Engineer: The binder covers a helix and the neighbouring strand of an HMA domain-containing protein from Terriglobus. It is a nanobody, and both chains are numbered sequentially.

Target: MTTVDVLYHFEIAPSERSVLAIARIREVYGIRRVTLDERAKTIGLEYDATRLAEPAVRQLVRRAGVMLVDPPSPEEPLEIDDPAVAQA

Starting nanobody: QVKLEESGGGLVQAGGSLRLSCAASGRTDSIYLMGWFRQTPGKERELVAAIFRSSGRTHYADSVKGRFTISRDNAKSTVYLQMNSLKPEDTAVYYCAALFIRGGSDYWGPGTQVTVSS

Backbone model:
């Protein structure tokens, strides 16, 4: 048995409907553990790599309605000059 | 750590009722959703019922709607599954499960056998 951990990021907290769908990922043979962390904006899964490939695991999460995000992109110019206090 | 313990399983005739209990102990303030899964040998697990700790909203598998009722006692960190009008198809090991929303482990109870004879 080959156990793999994966961590996905989301921007928008999953709805209750999505949380239920996430809980149902645990019905899938090969899924060992699912951990949702709203503060970190992450969903972690532990799975049997002899049963599931990572793209299939990612798809399970997407089908549950989780809005996954990519790693941070290159600097967007909209780290705008906060008028702010920061300039003062 | 969280520990889950199920009770209330057993043998019952079709049409009968059972009430399962799942008591949670330890760091129970991190539990977001509690529920029950069931499994028969050779089949995948099925989510039977779930209840949100904060909102109290419930969810049921289509196969048990109208027959099973999940409820909670947050003061005791306990959930209950009232199973009425039981059918032989309901025979399974029933597992209590808890999901954390703050990075905790998935927790499962040891399971309790429910057997419905025809």
């Amino acid at each position: 048995m080959t156990t793999v951990d994966v961590l996905y990021h989301f921007e928008i907290a999953p709805s209750e409907r999505s949380v239920l769908a996430i809980a149902r990922i645990r019905e899938v043979y090969g899924i060992r553990r699912v951990t949702l962390d709203e503060r970190a904006k992450t969903i972690g899964l532990e799975y049997d790599a002899t049963r599931l490939a990572e793209p299939a695991v990612r798809q399970l999460v997407r089908r549950a309605g989780v809005m996954l995000v990519d790693p941070p992109s290159p600097e967007e110019p909209l780290e705008i000059d906060d008028p702010a206090v920061a300039q003062a | 750590q969280v520990k889950l313990e199920e009770s209330g399983g057993g043998l019952v005739q079709a049409g009968g009722s059972l009430r399962l209990s799942c008591a949670a102990s330890g760091r129970t303030d991190s539990i977001y959703l509690m529920g029950w899964f069931r499994q028969t040998p050779g089949k995948e697990r099925e989510l039977v019922a779930a209840i949100f700790r904060s909102s109290g909203r419930t969810h049921y598998a289509d196969s048990v709607k109208g027959r099973f009722t999940i409820s909670r006692d947050n003061a005791k960190s306990t959930v209950y599954l009232q199973m009425n009008s039981l059918k032989p198809e309901d025979t399974a090991v029933y597992y209590c499960a808890a999901l954390f929303i703050r990075g905790g482990s998935d927790y499962w109870g040891p399971g309790t056998q429910v057997t419905v004879s025809s």

What holds them together?

Analyst: All structures and outcomes here are computed predictions, plausible but untested by experiment. The nanobody's CDR2 meets the target helix at Glu16, Val19 and Leu20. Further along, target Arg26 lies against the binder's Phe37, Leu99 and Trp108 and forms a salt bridge with its Asp106. CDR3 also reaches the target strand running from Arg33 to Asp37.

Engineer: The first candidate is I101R, in CDR3.

Analyst: Predicted affinity rises sharply. Ile101 only grazes target Leu36, whereas arginine forms a salt bridge and a backbone hydrogen bond with Glu38, just past the strand. A long, positive side chain probably suits that acidic spot. This becomes the best design so far.

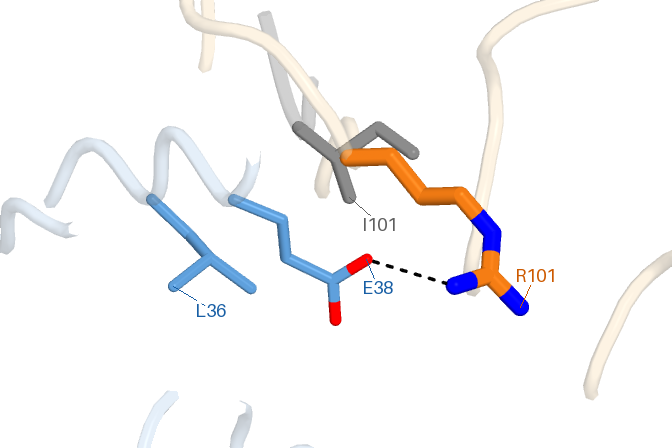
I101R beside target Leu36 and Glu38, with the old side chain gray, the new one orange and target residues blue. Here and below, any dashes link polar atoms that lie close in one sampled model; some don't hold up in repeat predictions, and the text doesn't count them.

Engineer: What about R101F?

Analyst: It is expected to hurt badly. Phenylalanine keeps the backbone bond to target Glu38 but cannot pair with its charge, and binder Gly103 loses its backbone bond to target Leu36. The salt bridge may help anchor the whole loop.

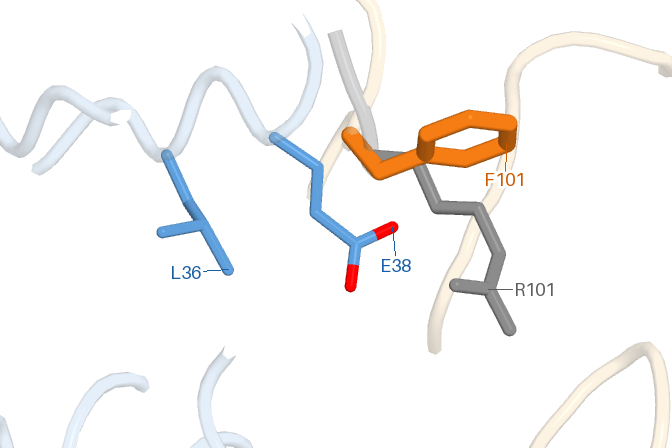
R101F with target Leu36 and Glu38.

Engineer: And S105R, further along CDR3?

Analyst: The modelled interaction gets weaker. Serine sits lightly against target Arg33, and arginine brings a second positive charge close to it, so repulsion is the likely cost.

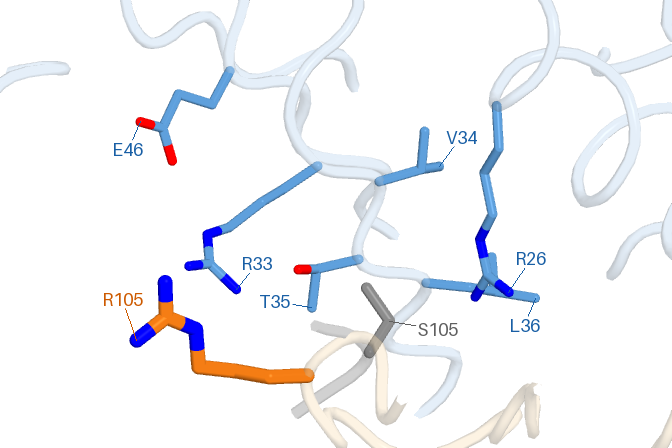
S105R with nearby target residues, including Arg33, Val34 and Thr35.

Engineer: What does L99A do in the same loop?

Analyst: It is predicted to be strongly deleterious. Leu99 lightly touches target Val19, Ile22, Ala23, Arg26, Val34 and Leu36, and with alanine there is no reliable placement of the binder. Leucine may fill the space between helix and strand.

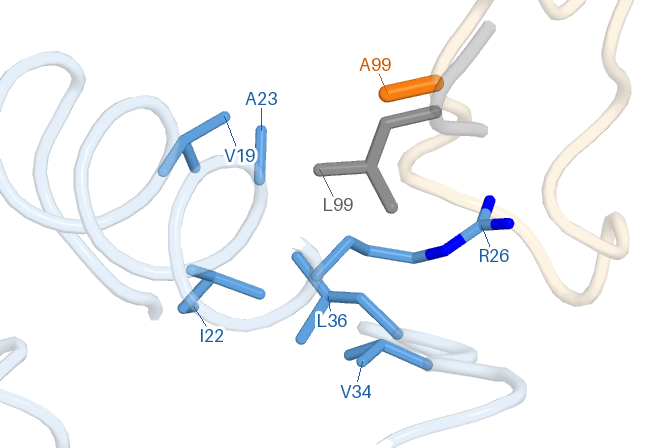
L99A among target Val19, Ile22, Ala23, Arg26, Val34 and Leu36.

Engineer: Next door, F100I?

Analyst: Predicted affinity falls steeply. Both side chains merely brush target Leu36, so the contacts don't explain the loss.

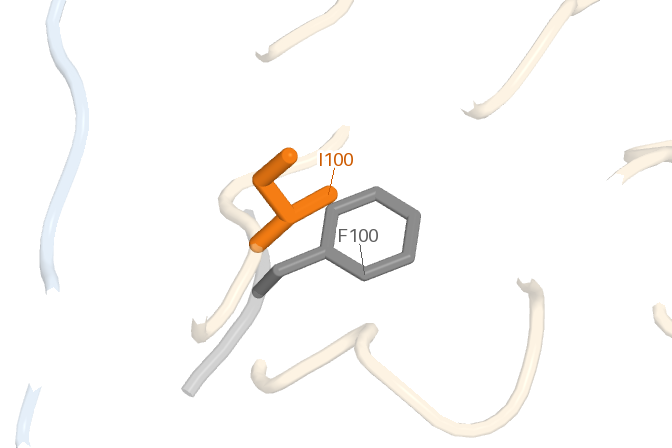
F100I, with no target residue close enough to be drawn.

Engineer: How does R101K+G103D fare?

Analyst: The pair is predicted to diminish binding greatly. Lysine keeps the salt bridge to target Glu38 but loses the backbone bond. Asp103 gives up glycine's bond to target Leu36 and finds no lasting contact. Its charge may be unwelcome near the target's Asp37, but the two substitutions can't be judged separately.

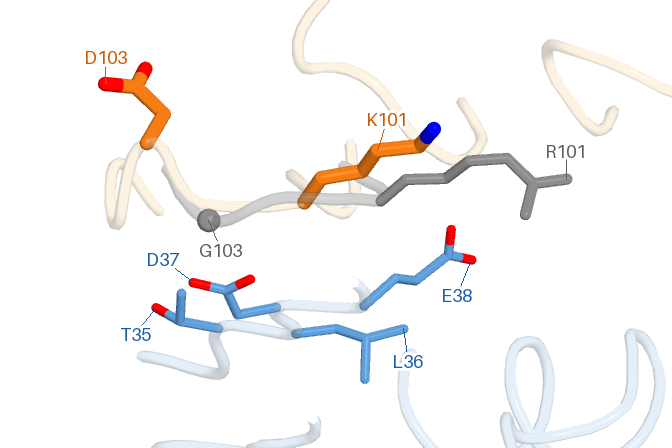
R101K+G103D with target Thr35, Leu36, Asp37 and Glu38.

Engineer: And L33Y+G103N, spanning CDR1 and CDR3?

Analyst: The modelled interaction gets much weaker. Tyrosine presses against target Val19 and Ala23, which leucine only skims. Asn103 keeps the bond to target Leu36 and adds one to Asp37. However, binder Leu47 stops packing against target Glu27, and binder Ala98 loses its hydrogen bond to Arg26. Either substitution could be responsible.

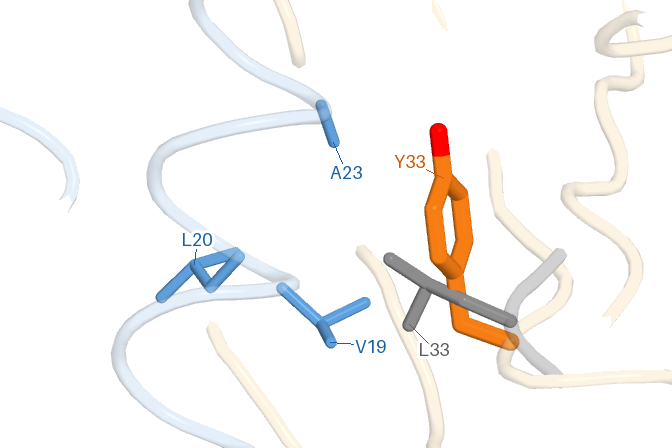
L33Y with target Val19, Leu20 and Ala23.

Engineer: What happens with R101Y?

Analyst: It is expected to hurt a great deal. Tyrosine rests against target Glu38 with neither the salt bridge nor the backbone bond. As with phenylalanine, a ring seems a poor replacement for the charge.

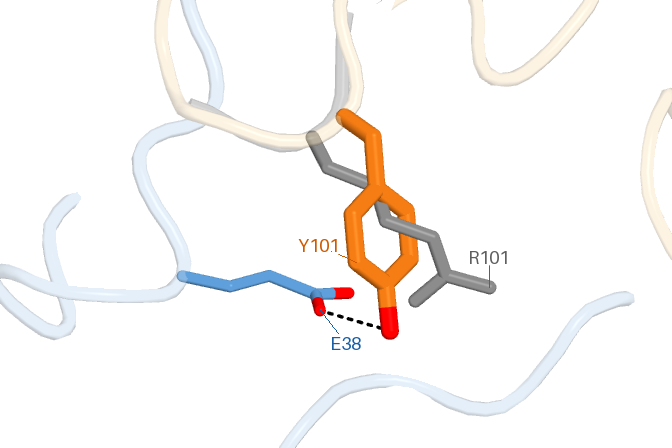
R101Y beside target Glu38.

Engineer: Take L99F+D106Y, both in CDR3.

Analyst: Predicted affinity drops heavily, and the binder has no dependable position. In the best design so far, Leu99 sits between helix and strand and Asp106 lies against target Arg33. The rings might crowd that space, or the lost negative charge might matter beside the target's arginines.

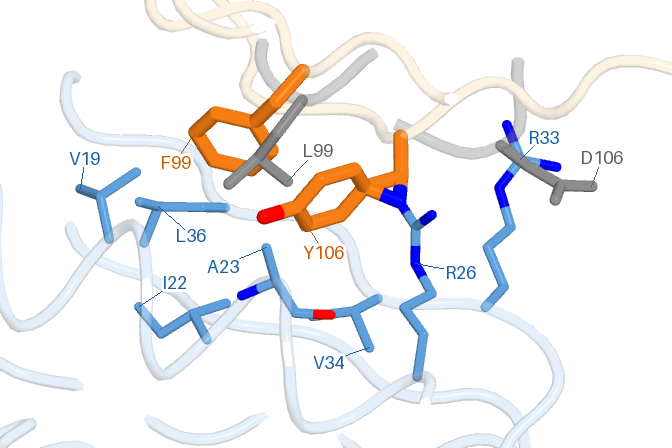
L99F+D106Y with surrounding target residues, including Ile22, Arg26, Arg33 and Val34.

Engineer: What about L33F alone?

Analyst: It is predicted to be highly deleterious. Like tyrosine, phenylalanine makes firmer contact with target Val19 and Ala23, and the same contacts with Glu27 and Arg26 disappear. A ring here may nudge the binder away from the helix's far end, which could also explain the tyrosine candidate.

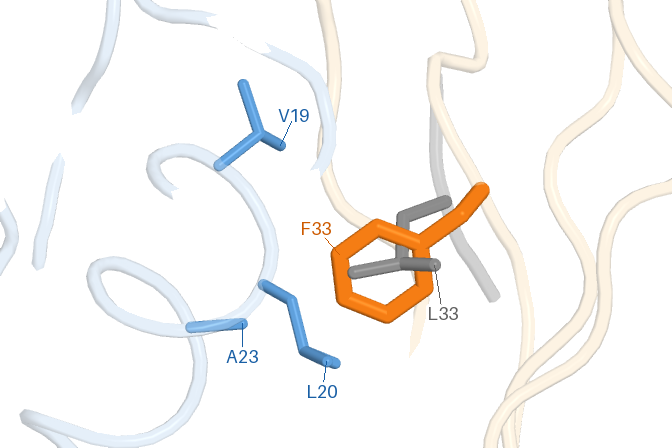
L33F with target Val19, Leu20 and Ala23.

Engineer: In CDR2, F52R+H59F?

Analyst: The modelled interaction weakens drastically. Phe52 normally covers target Glu16 and Val19, and His59 covers Leu20, but this candidate yields no trustworthy complex. Arginine might seem a match for Glu16, yet it removes a ring from a partly hydrophobic patch. The pair alone can't show which substitution matters.

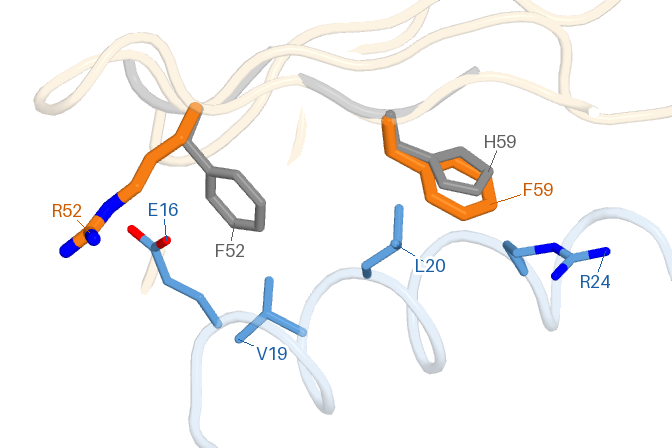
F52R+H59F laid onto the earlier design's pose, with target Glu16, Val19, Leu20 and Arg24.

Engineer: Back in CDR3, G103M?

Analyst: It is predicted to diminish binding substantially. Methionine trades glycine's backbone bond with target Leu36 for glancing contact with Leu36 and Asp37. The loop may need glycine's small size or flexibility here.

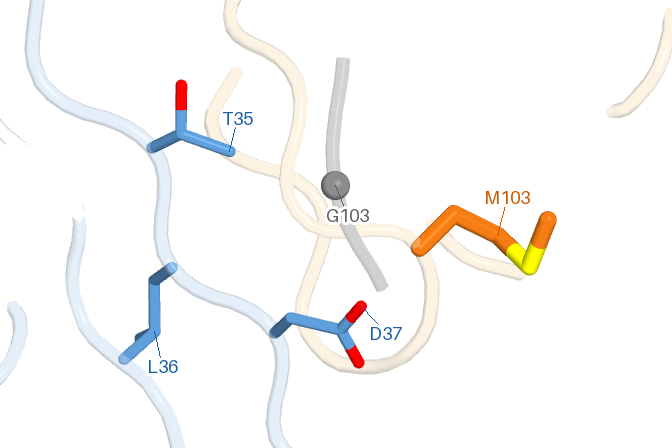
G103M with target Thr35, Leu36 and Asp37.

Engineer: And its neighbour, G104E?

Analyst: That is expected to help. Glutamate, like glycine, only skims target Thr35. Binder Arg101 now lies more closely against target Glu38, while Asp106 loses contact with Arg33, so any benefit is probably indirect. G104E joins I101R in the best design so far.

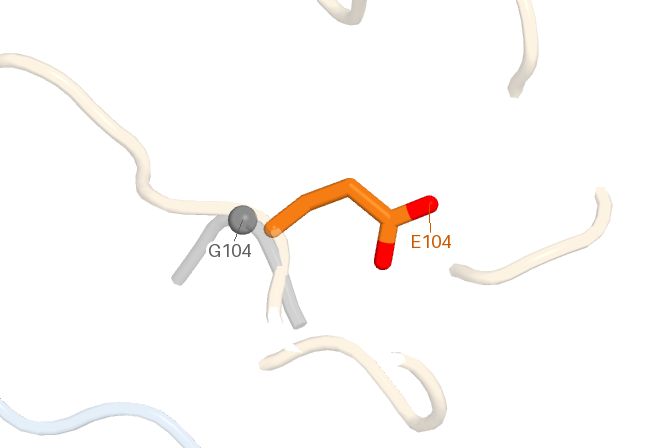
G104E, with no target residue within drawing range.

Engineer: What does H59F do by itself?

Analyst: It is predicted to be neutral, so His59 stays. Phenylalanine keeps the contact with target Leu20 and adds Arg24, while binder Arg102 loses touch with target Arg39. This tolerance suggests F52R was the main trouble in the earlier pair.

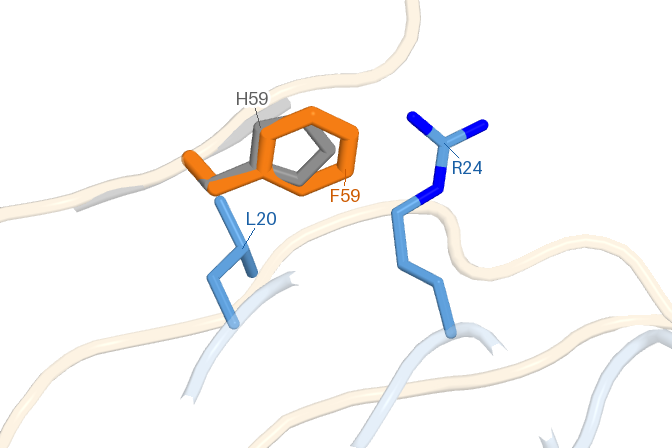
H59F with target Leu20 and Arg24.

Engineer: How about E104T?

Analyst: Predicted affinity falls. Threonine loses even glutamate's faint contact with target Thr35, though that seems too little to explain the result.

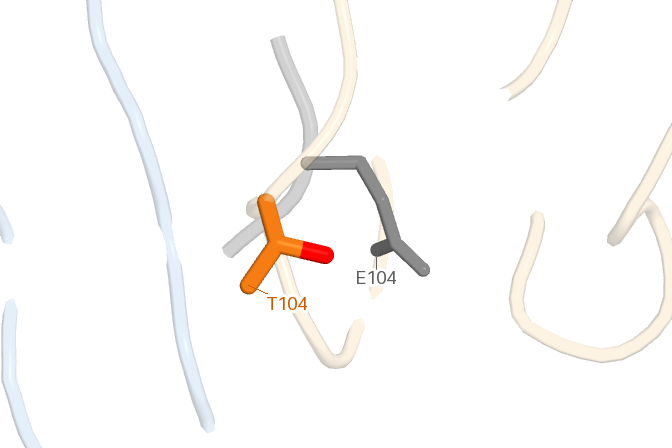
E104T, with no target residue near enough to appear.

Engineer: And F52L?

Analyst: It is expected to hurt. Leucine still meets target Glu16 but shifts from Val19 to Leu20. Although binder Leu33 and Leu99 gain contact with the helix, the broader ring apparently fits this patch better.

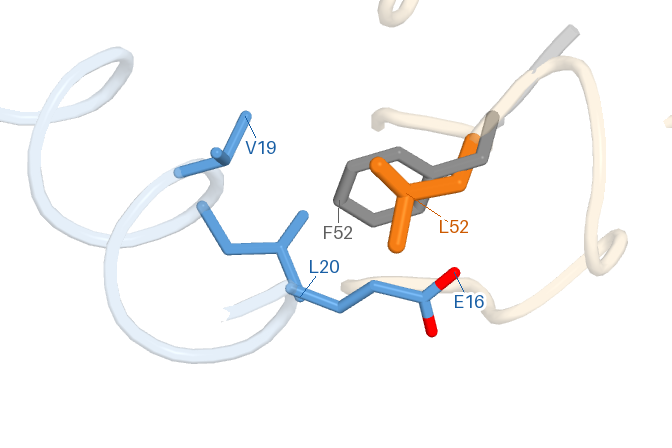
F52L with target Glu16, Val19 and Leu20.

Engineer: What comes of S55N+S105K?

Analyst: The modelled interaction becomes far weaker. Asn55 preserves serine's hydrogen bond to target Glu16. Lys105 presses its positive charge against target Arg33, and the binder loses contacts with Arg26, Glu27 and Leu36. The S105R result makes lysine the likelier cause, although S55N is not isolated.

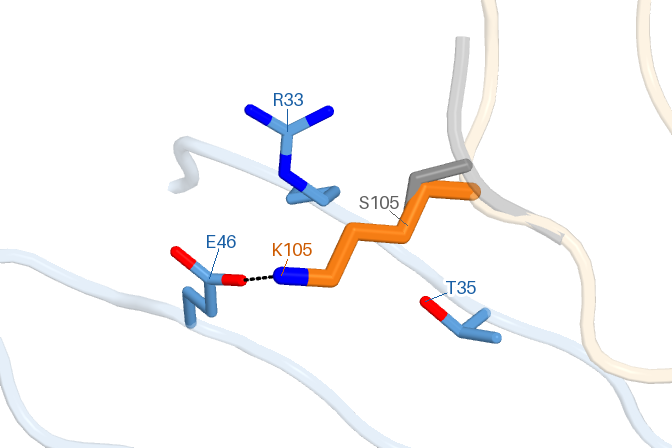
S105K with target Arg33, Thr35 and Glu46.

Engineer: And F100L?

Analyst: It is predicted to be deleterious. Leucine grazes target Leu36 just as phenylalanine does. Since isoleucine also fares worse, the ring may support the shape of CDR3, but the contacts don't show this.

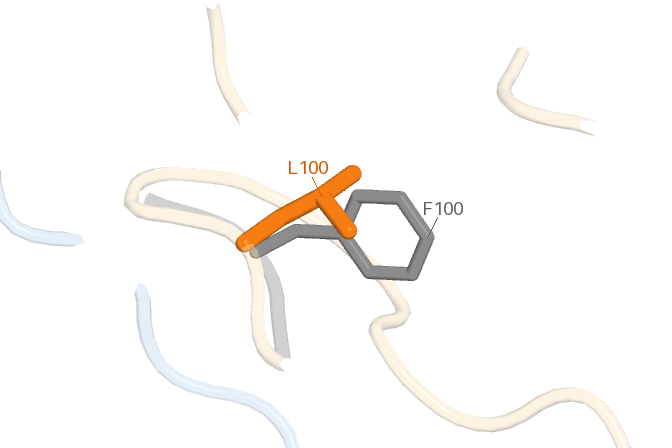
F100L, with no target residue close enough to show.

Engineer: What about R57N+Y107K, in CDR2 and CDR3?

Analyst: Together they are predicted to boost binding. Asn57 replaces a salt bridge to target Glu16 with a hydrogen bond, and Lys107 gives up tyrosine's contact with target Arg33. Meanwhile, binder Arg102 gains a backbone bond to target Leu36, and Ser105 a hydrogen bond to Thr35. Better seating along the strand may outweigh the losses, though neither substitution can be credited alone. Both are kept.

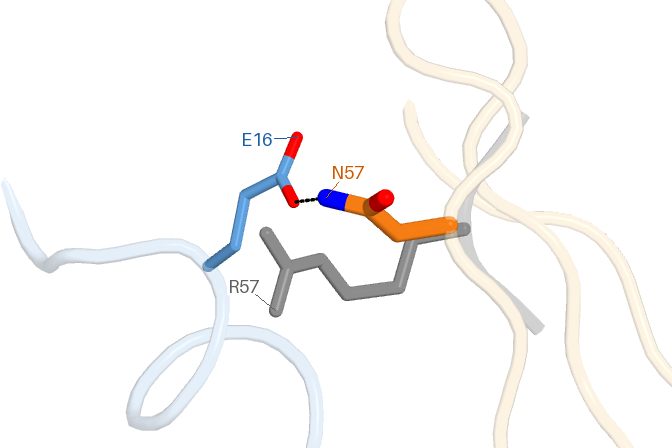
R57N beside target Glu16.

Engineer: Which design comes out best overall?

Analyst: The one carrying R57N+I101R+G104E+Y107K. Its predicted binding is far stronger than the starting nanobody's, and its interface is modelled with confidence.

Final nanobody: QVKLEESGGGLVQAGGSLRLSCAASGRTDSIYLMGWFRQTPGKERELVAAIFRSSGNTHYADSVKGRFTISRDNAKSTVYLQMNSLKPEDTAVYYCAALFRRGESDKWGPGTQVTVSS

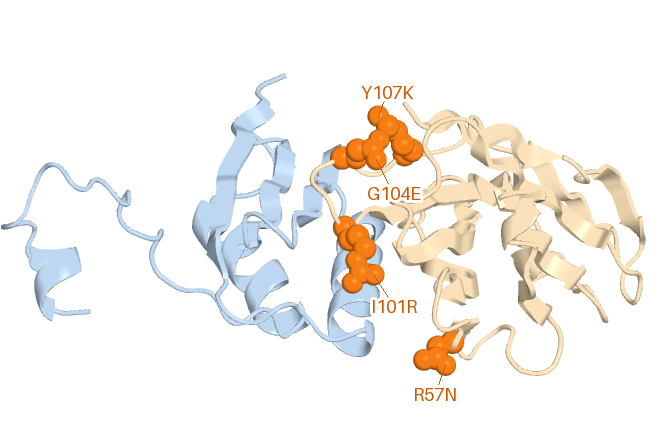
The final complex, with the target pale blue, the binder pale orange and side chains that differ from the start as orange spheres.

Engineer: So what does this target want from a binder?

Analyst: The predictions favor a CDR3 that hydrogen-bonds along the target strand, with arginine at binder position 101 pairing with target Glu38. They favor keeping glycine at 103 beside target Leu36, a small, neutral serine at 105 near Arg33, and leucine at 99 between helix and strand. Phenylalanine at 100 and glutamate at 104 are preferred for less clear reasons, as is the pairing of Asn57 with Lys107.

On the helix, they favor the binder's Phe52 over target Val19, with polar Ser55 and Asn57 bonding to Glu16. Position 59 accepts histidine or phenylalanine against target Leu20. Target Arg26 stays enclosed by the binder's Phe37, Trp108 and negatively charged Asp106.

They argue against rings at binder positions 33 and 101, positive charge at 105, bulk at 103, and smaller side chains at 52, 99 or 100.